The target was gluconate 5-dehydrogenase from Actinomycetes.

Target sequence: MKLFDLTGRRALVTGSSRGIGAALATGLARAGARVVLNGRDGAALERARRDLAERTGATVDAVAFDVTDAAAVHDGVERLGPVDILVNNTGVQHREPMLDVGVDTFRRVLDTNVTSAFLVGRAVAAGMVARGHGKIINVCSVQTWLARPGIAAYTASKGALAMLTRAMCAEWAPHGVTANGLARGTW

Starting binder: MRELTLFEKDDDDDDDDKKKKKKFNDKLLAGMVKFLAEYGDDGMSPKEIEKKLKKITKEVEKEVKDDD

Co-folded model of the target and the binder:
């Protein structure tokens, strides 16, 4: 018996051509969702789309854009059309002692892990708010060892993403759009 | 509830154990994403959420064992 049923829902998963993002998209597809894969490399993304559709029998689409490029995000989401479920999964981890981390590296981690969720989130949420329905899930795609030295930029980005998620909920929950975060911890 | 914390097993074992723990953690994350995609945080008490989380964890444990 299936634990979940997402039949009739359309889901966008950012950073989903490989790795954990592809696994999340596979899970959503197997639960009945029409899934949209995302990545920067159009050829790799199309191969991932075909592979997932063949493995699951589900409807699988693809939209190529860099989640940190505001114009590309806007144009890509507009072409995509309505989305019921957004999974913000794109992210990077960076290991370096904090005294050695350059400001450009710090900014890049925050752009990839936080700004991307803001850009894609607001672009998708405009339609969700208008329709009165939507689910946004903000995921840290690189996980483990959050209390360990050497991951300051990642740790800061996780905190920022958690607070952005709360801001999304404060503004969009009155319109039927939920925003939730998934934080990773260790036992 | 605006954030769910997924507690993953520590990985200080050899490469085979790391691979098994990663598989479990990835499947657990996927289950949690499906839960939030269907239900969000609407209309459930903390007890109902906890019950669903335990059920997801058990299903993932079973799934990982069946892949052996």
């Amino acid at each position: 018996m299936k634990l979940f049923d997402l039949t009739g829902r359309r889901a966008l998963v950012t950073g989903s051509s490989r790795g954990i993002g592809a696994a999340l998209a596979t899970g959503l597809a197997r639960a009945g969702a029409r899934v949209v894969l995302n990545g920067r490399d159009g050829a790799a993304l199309e191969r991932a789309r075909r592979d997932l559709a063949e493995r699951t029998g589900a409807t699988v689409d693809a939209v190529a854009f860099d989640v940190t490029d505001a114009a590309a995000v806007h144009d890509g989401v507009e072409r995509l059309g309505p989305v019921d479920i957004l999974v913000n999964n794109t992210g990077v981890q960076h290991r370096e002692p904090m005294l050695d981390v350059g400001v450009d590296t710090f900014r890049r981690v925050l752009d990839t892990n936080v700004t991307s969720a803001f850009l894609v989130g607001r672009a998708v949420a405009a339609g969700m708010v208008a329709r009165g329905h939507g689910k946004i899930i903000n995921v840290c795609s690189v996980q483990t060892w959050l209390a360990r030295p050497g991951i300051a930029a990642y740790t800061a980005s996780k905190g920022a993403l958690a607070m952005l998620t709360r801001a999304m909920c404060a503004e969009w929950a009155p319109h039927g759009v939920t925003a939730n975060g998934l934080a990773r911890g260790t036992w | 509830m605006r954030e769910l914390t997924l507690f993953e097993k520590d990985d200080d074992d050899d490469d085979d154990d790391k691979k098994k723990k990663k598989k479990f953690n990835d499947k657990l994350l996927a289950g949690m994403v499906k839960f939030l995609a269907e239900y969000g945080d609407d209309g459930m008490s903390p007890k109902e959420i906890e019950k669903k989380l335990k059920k997801i964890t058990k299903e993932v444990e079973k799934e990982v064992k069946d892949d052996d």

All structures and binding outcomes here were computed, and none was checked by experiment.

The first candidate carried T5I/L29M, and the prediction was essentially unchanged binding. On the binder's strand, T5 had only grazed target A183, whereas I5 lay against both A183 and W145. In the binder's first helix, M29 kept the leucine's contacts with target I20, L24 and L182 but traded V139 for R184. Contacts elsewhere were both gained and lost, and the starting design remained the incumbent, the best so far.

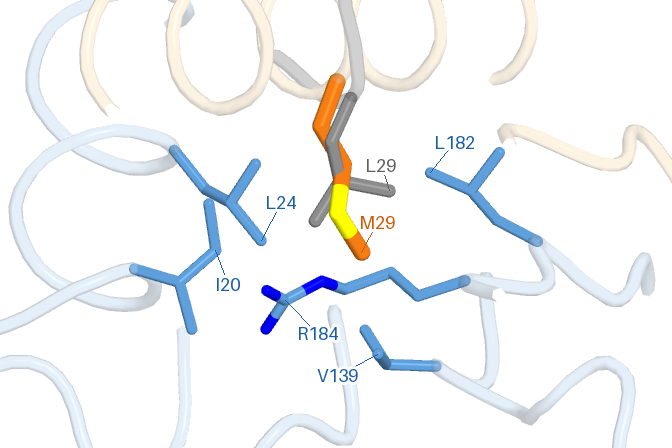
L29M beside target I20, L24, V139, L182 and R184, with the old side chain gray, the new one orange and target residues blue. Each close-up shows one of several predicted models, with close polar atoms joined by dashes; the text follows the consensus of the predictions, so the two can differ.

Compared with the incumbent, K34E/A37E produced looser predicted binding. Binder K34 had rested against target F4, G27 and L28, and A37 against target L6 and I85. The candidate could not be placed reliably, so its contacts were unknown, but two carboxylates probably suited this greasy surface poorly.

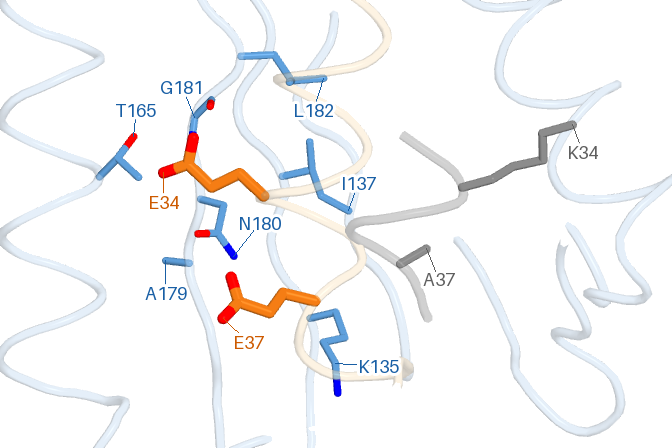
A37E and K34E superimposed on the incumbent's pose, with target residues including K135, I137, N180 and L182.

The binder next received K9A/V33N/A37M, and the computed outcome was a decline in binding. Binder K9 had touched target W187, V33 had met target L24 and L28, and A37 had met target L6 and I85. No dependable pose emerged. A polar asparagine among leucines was a plausible cause, although the three substitutions could not be separated.

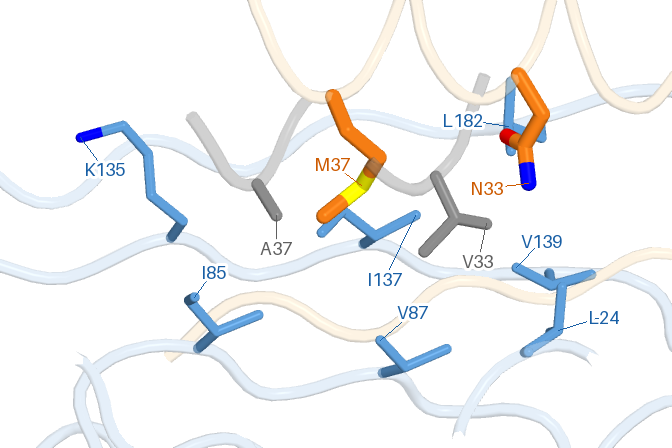
V33N and A37M overlaid on the incumbent's pose, with target residues including L24, I85, V87 and I137.

For the R2P/L4Q mutant, modelled binding diminished. Binder R2 and L4 had formed backbone hydrogen bonds with the target strand at G181 and A183, with L4 also leaning on target L182. The new binding mode was uncertain. Proline lacks an amide hydrogen and may have disrupted the strand pairing, while glutamine replaced a nonpolar side chain with a polar one.

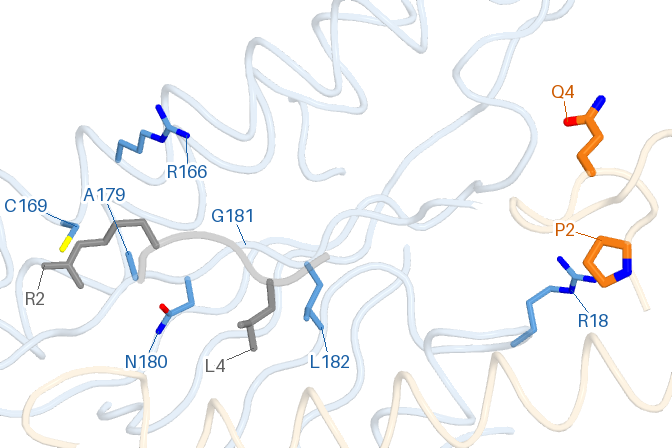
L4Q and R2P mapped onto the incumbent's pose, with target residues including N180, G181 and L182.

With T5W/L36T in place, the binder was expected to bind worse. T5 had made little contact, but L36, in the first helix, had nestled against target I137, N180 and L182. This candidate also lacked a trustworthy pose. Threonine, smaller and less comfortable in a helix, may have underfilled that site, or tryptophan may have crowded the strand.

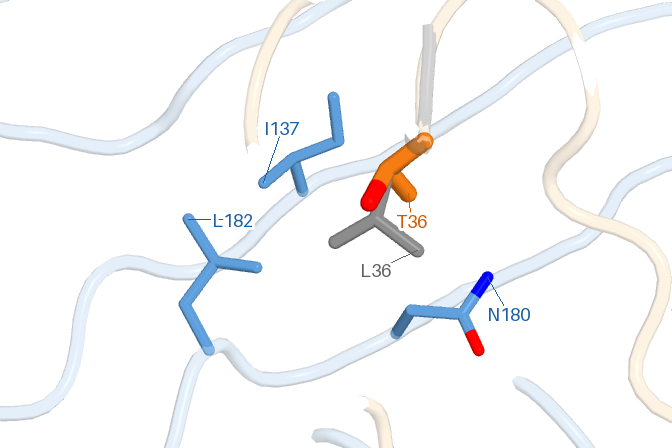
L36T with target I137, N180 and L182.

Next came E3F/T5I/A37I, and the prediction was enhanced binding. Binder E3 had only brushed the target, whereas F3 reached from the strand into a site formed by target C140, W145, A162, T165 and G181. I5 again met target W145 and A183, and I37 added target I137 to the alanine's contacts with L6 and I85. Better filling of nonpolar space probably explained the gain, though no substitution was isolated. All three were carried forward in the new incumbent.

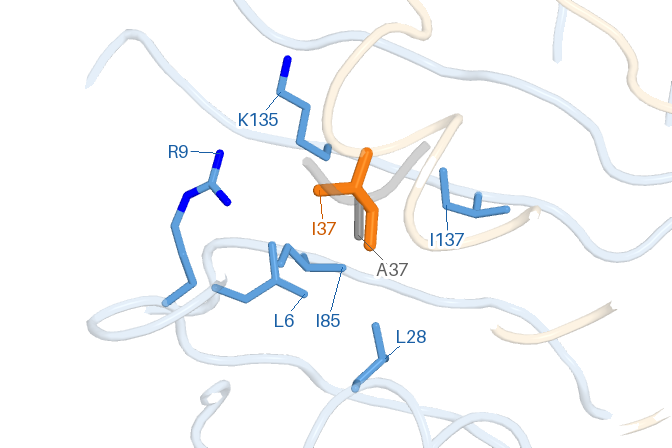
A37I among target L6, R9, L28, I85, K135 and I137.

Set against that incumbent, F3T/L4F/K34S gave weaker predicted binding. Of the phenylalanine's partners, binder T3 retained only target G181. The new ring at binder position 4 kept the backbone hydrogen bonds but added no packing. S34 still touched target F4 but lost both the contact and the hydrogen bond with G27. Emptying the site around binder position 3 seemed the likeliest cost.

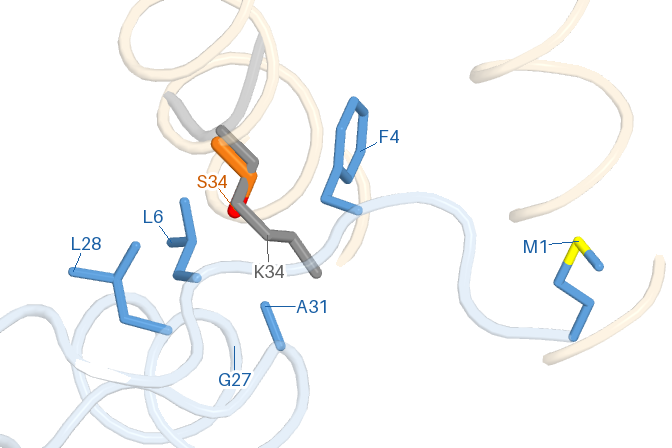
K34S with target M1, F4, L6, G27, L28 and A31.

The substitutions L29M/K34I/E59Q were then made, and the modelled result was an improvement in binding. Binder M29 added target I20 and V139 to its neighbours L24, L182 and R184. I34 gave up target G27 but lay among M1, F4, L6 and L28, fitting company for a hydrophobic side chain. In the second helix, Q59 settled against target L3, which glutamate had scarcely reached. L29M had earlier been part of a neutral pair, so its own share was unclear. This candidate became the incumbent.

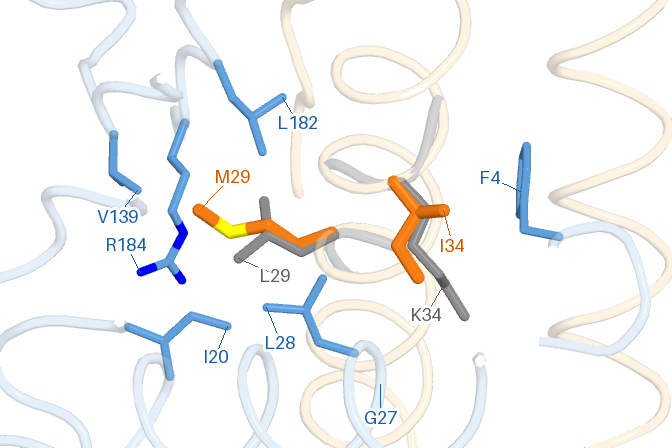
K34I and L29M with target F4, I20, G27, L28, V139, L182 and R184.

In the I37D/E38Y/Q59E mutant, predicted binding fell sharply. Binder I37 had contacted target I85, K135 and I137, while E38 had touched target F4 and Q59 target L3. No reliable placement was found. Q59E merely restored an earlier residue, so suspicion fell mainly on the others, especially aspartate, whose charge would be costly to bury between isoleucines.

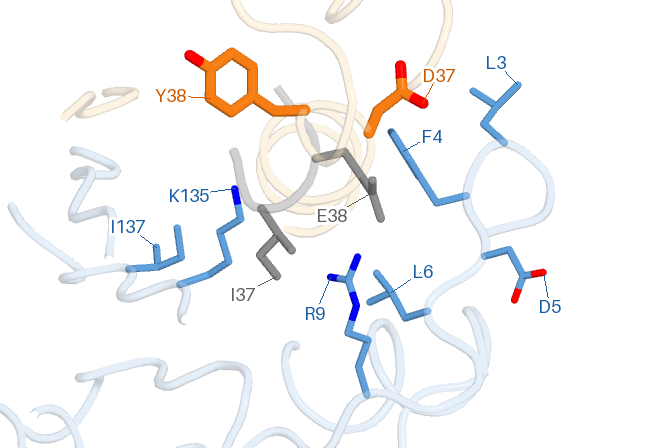
I37D and E38Y superimposed on the incumbent's pose, with target residues including F4, L6, R9, K135 and I137.

Carrying D26N/E38W, the binder was predicted to hold the target less well. In the first helix, N26 kept the aspartate's contacts with target I20 and A23, and W38 spread from target F4 onto D5 and L6. Binder M29, however, lost target L24 and V139. That loss, or the removal of two negative charges, may have outweighed the tryptophan's wider reach.

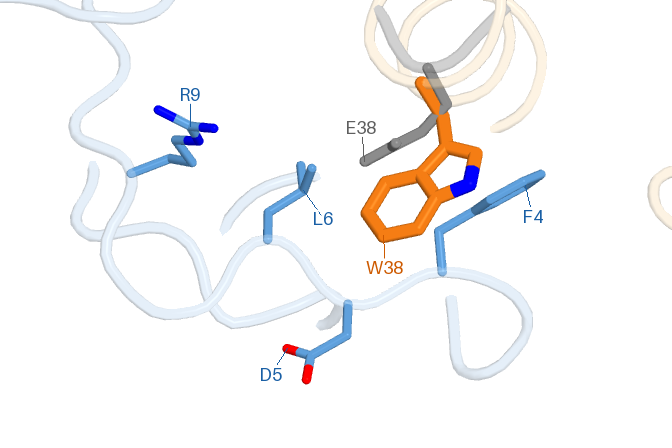
E38W beside target F4, D5, L6 and R9.

The following candidate was L4T/F7L/V33K, and the prediction was greatly reduced binding. Binder L4 had paired with the target backbone, F7 had lain against target V142 and W187, and V33 against target I137. Without a credible pose the cause remained an inference, but lysine introduced a charge at a hydrophobic position, echoing the earlier decline in the candidate containing V33N.

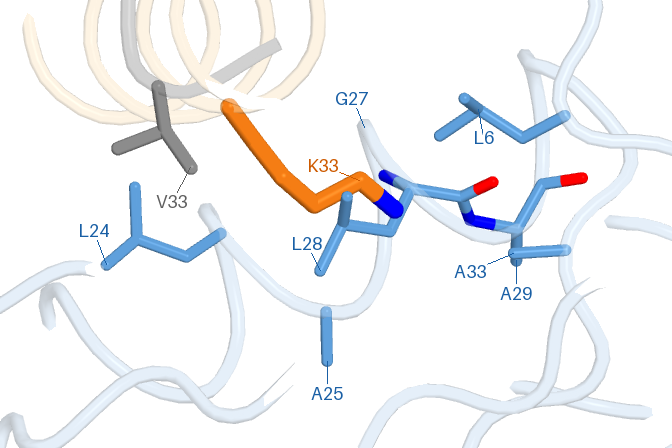
V33K overlaid on the incumbent's pose, with target residues including L6, L24, G27 and L28.

Relative to the incumbent, E8F/D41S/V60I produced roughly equivalent computed binding. In the loop after the binder's strand, F8 replaced a salt bridge to target R184 with packing against it, and kept the backbone hydrogen bonds to G185 and W187. S41 and I60 retained their predecessors' contacts with target T178 and M1, respectively. An aromatic ring against arginine may have compensated for the lost charge pair. The incumbent stayed.

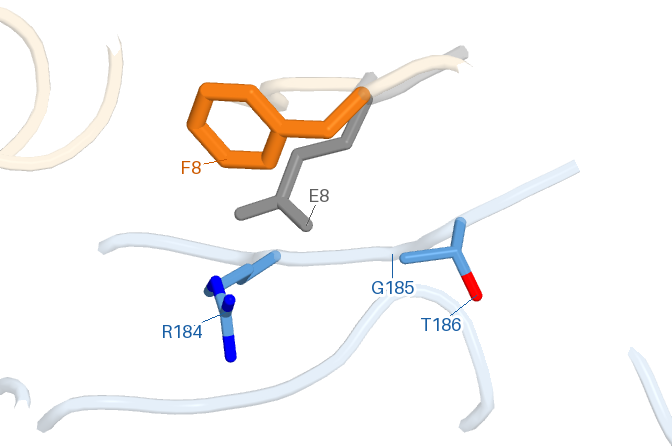
E8F with target R184, G185 and T186.

The binder was then changed by L36E/Q59V, and the predicted outcome was a decline in binding. L36 had sat against target I137, N180 and L182, but E36 only skimmed the first two, while V59 preserved the contact with target L3. Together with the earlier candidate containing L36T, this suggested that position 36 needed a substantial nonpolar side chain.

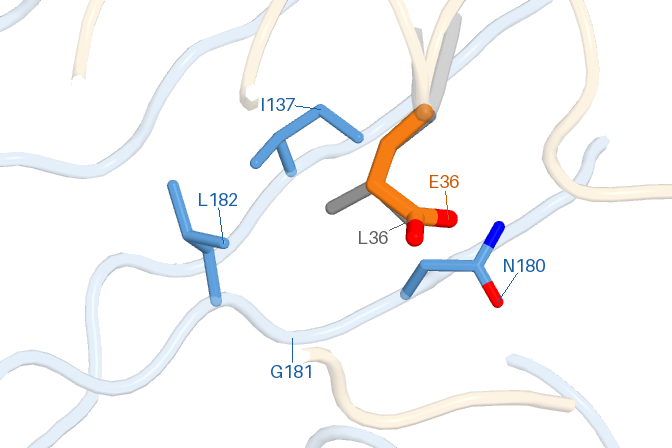
L36E near target I137, N180, G181 and L182.

For the M1A/V33L mutant, modelled binding strengthened. Binder V33 had touched only target I137 in the incumbent, whereas the longer L33 reached L24, L28, V87, I137 and L182. At the binder's N-terminus, A1 kept target R166 and C169 but let go of T165. Fuller hydrophobic packing by leucine was the more likely benefit, even though binder M29 and I34 lost some contacts. Both substitutions were carried forward.

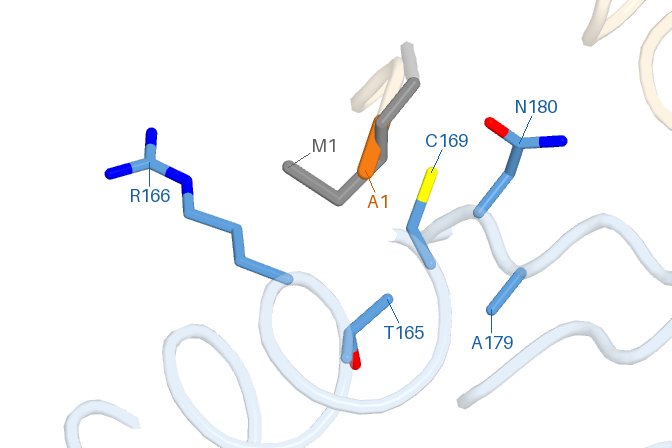
M1A with target T165, R166, C169, A179 and N180.

With F7E/K27Y added, the binder was expected to bind the target better. K27, in the first helix, had placed a positive charge near target R30, whereas Y27 lay against that arginine and hydrogen-bonded to it. On the strand, E7 kept target W187 but lost V142, and neighbouring E8 lost its backbone hydrogen bond to W187. Relief of charge repulsion plausibly outweighed these losses, and both substitutions were kept.

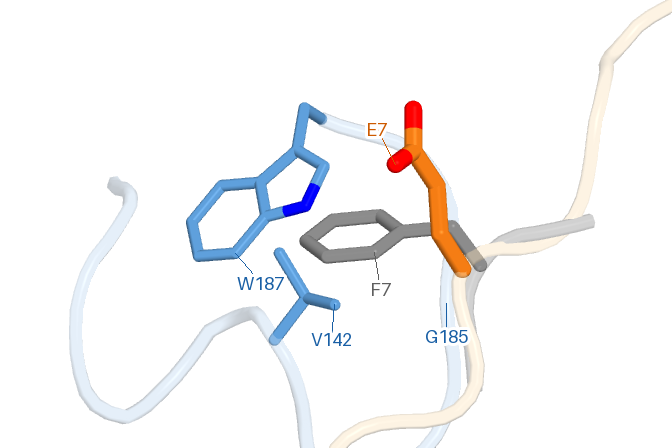
F7E beside target V142, G185 and W187.

That candidate was the best overall, with a confidently modelled interface and far better predicted binding than the start. It carried M1A/E3F/T5I/F7E/K27Y/L29M/V33L/K34I/A37I/E59Q.

Final binder: ARFLILEEKDDDDDDDDKKKKKKFNDYLMAGMLIFLIEYGDDGMSPKEIEKKLKKITKQVEKEVKDDD

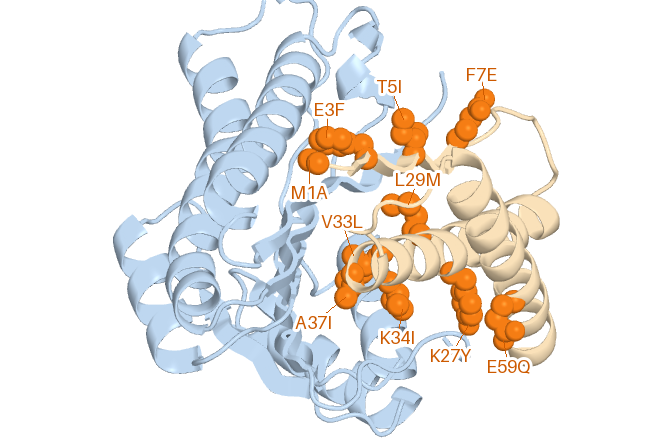
The whole final complex, with the target pale blue, the binder pale orange and side chains that differ from the start as orange spheres.

The predictions favored a binder that combined a paired strand with a hydrophobic helix face. Binder positions 2, 4, 6 and 8 supplied backbone hydrogen bonds to target G181, A183 and G185, while an aromatic ring at position 3 and isoleucine at 5 covered the area around target W145. Along the first helix, the preferred side chains were sizeable and nonpolar: methionine at 29 against target I20 and L182, leucines at 33 and 36 around target I137, and isoleucines at 34 and 37 by target F4, L6 and I85. The second helix rested on the target's N-terminal residues.

Around this core, the favored design set tyrosine at 27 against target R30 and paired binder acids with target bases: E8 and D26 with R184, E38 with R9, and D41 with K135, although those at 8 and 41 appeared replaceable. Because substitutions always came in groups, the cautions remained inferences. The predictions argued against proline in the pairing strand, a small residue at position 3, a positive charge at 27, and polar or charged replacements for the nonpolar residues at 33, 34, 36 and 37.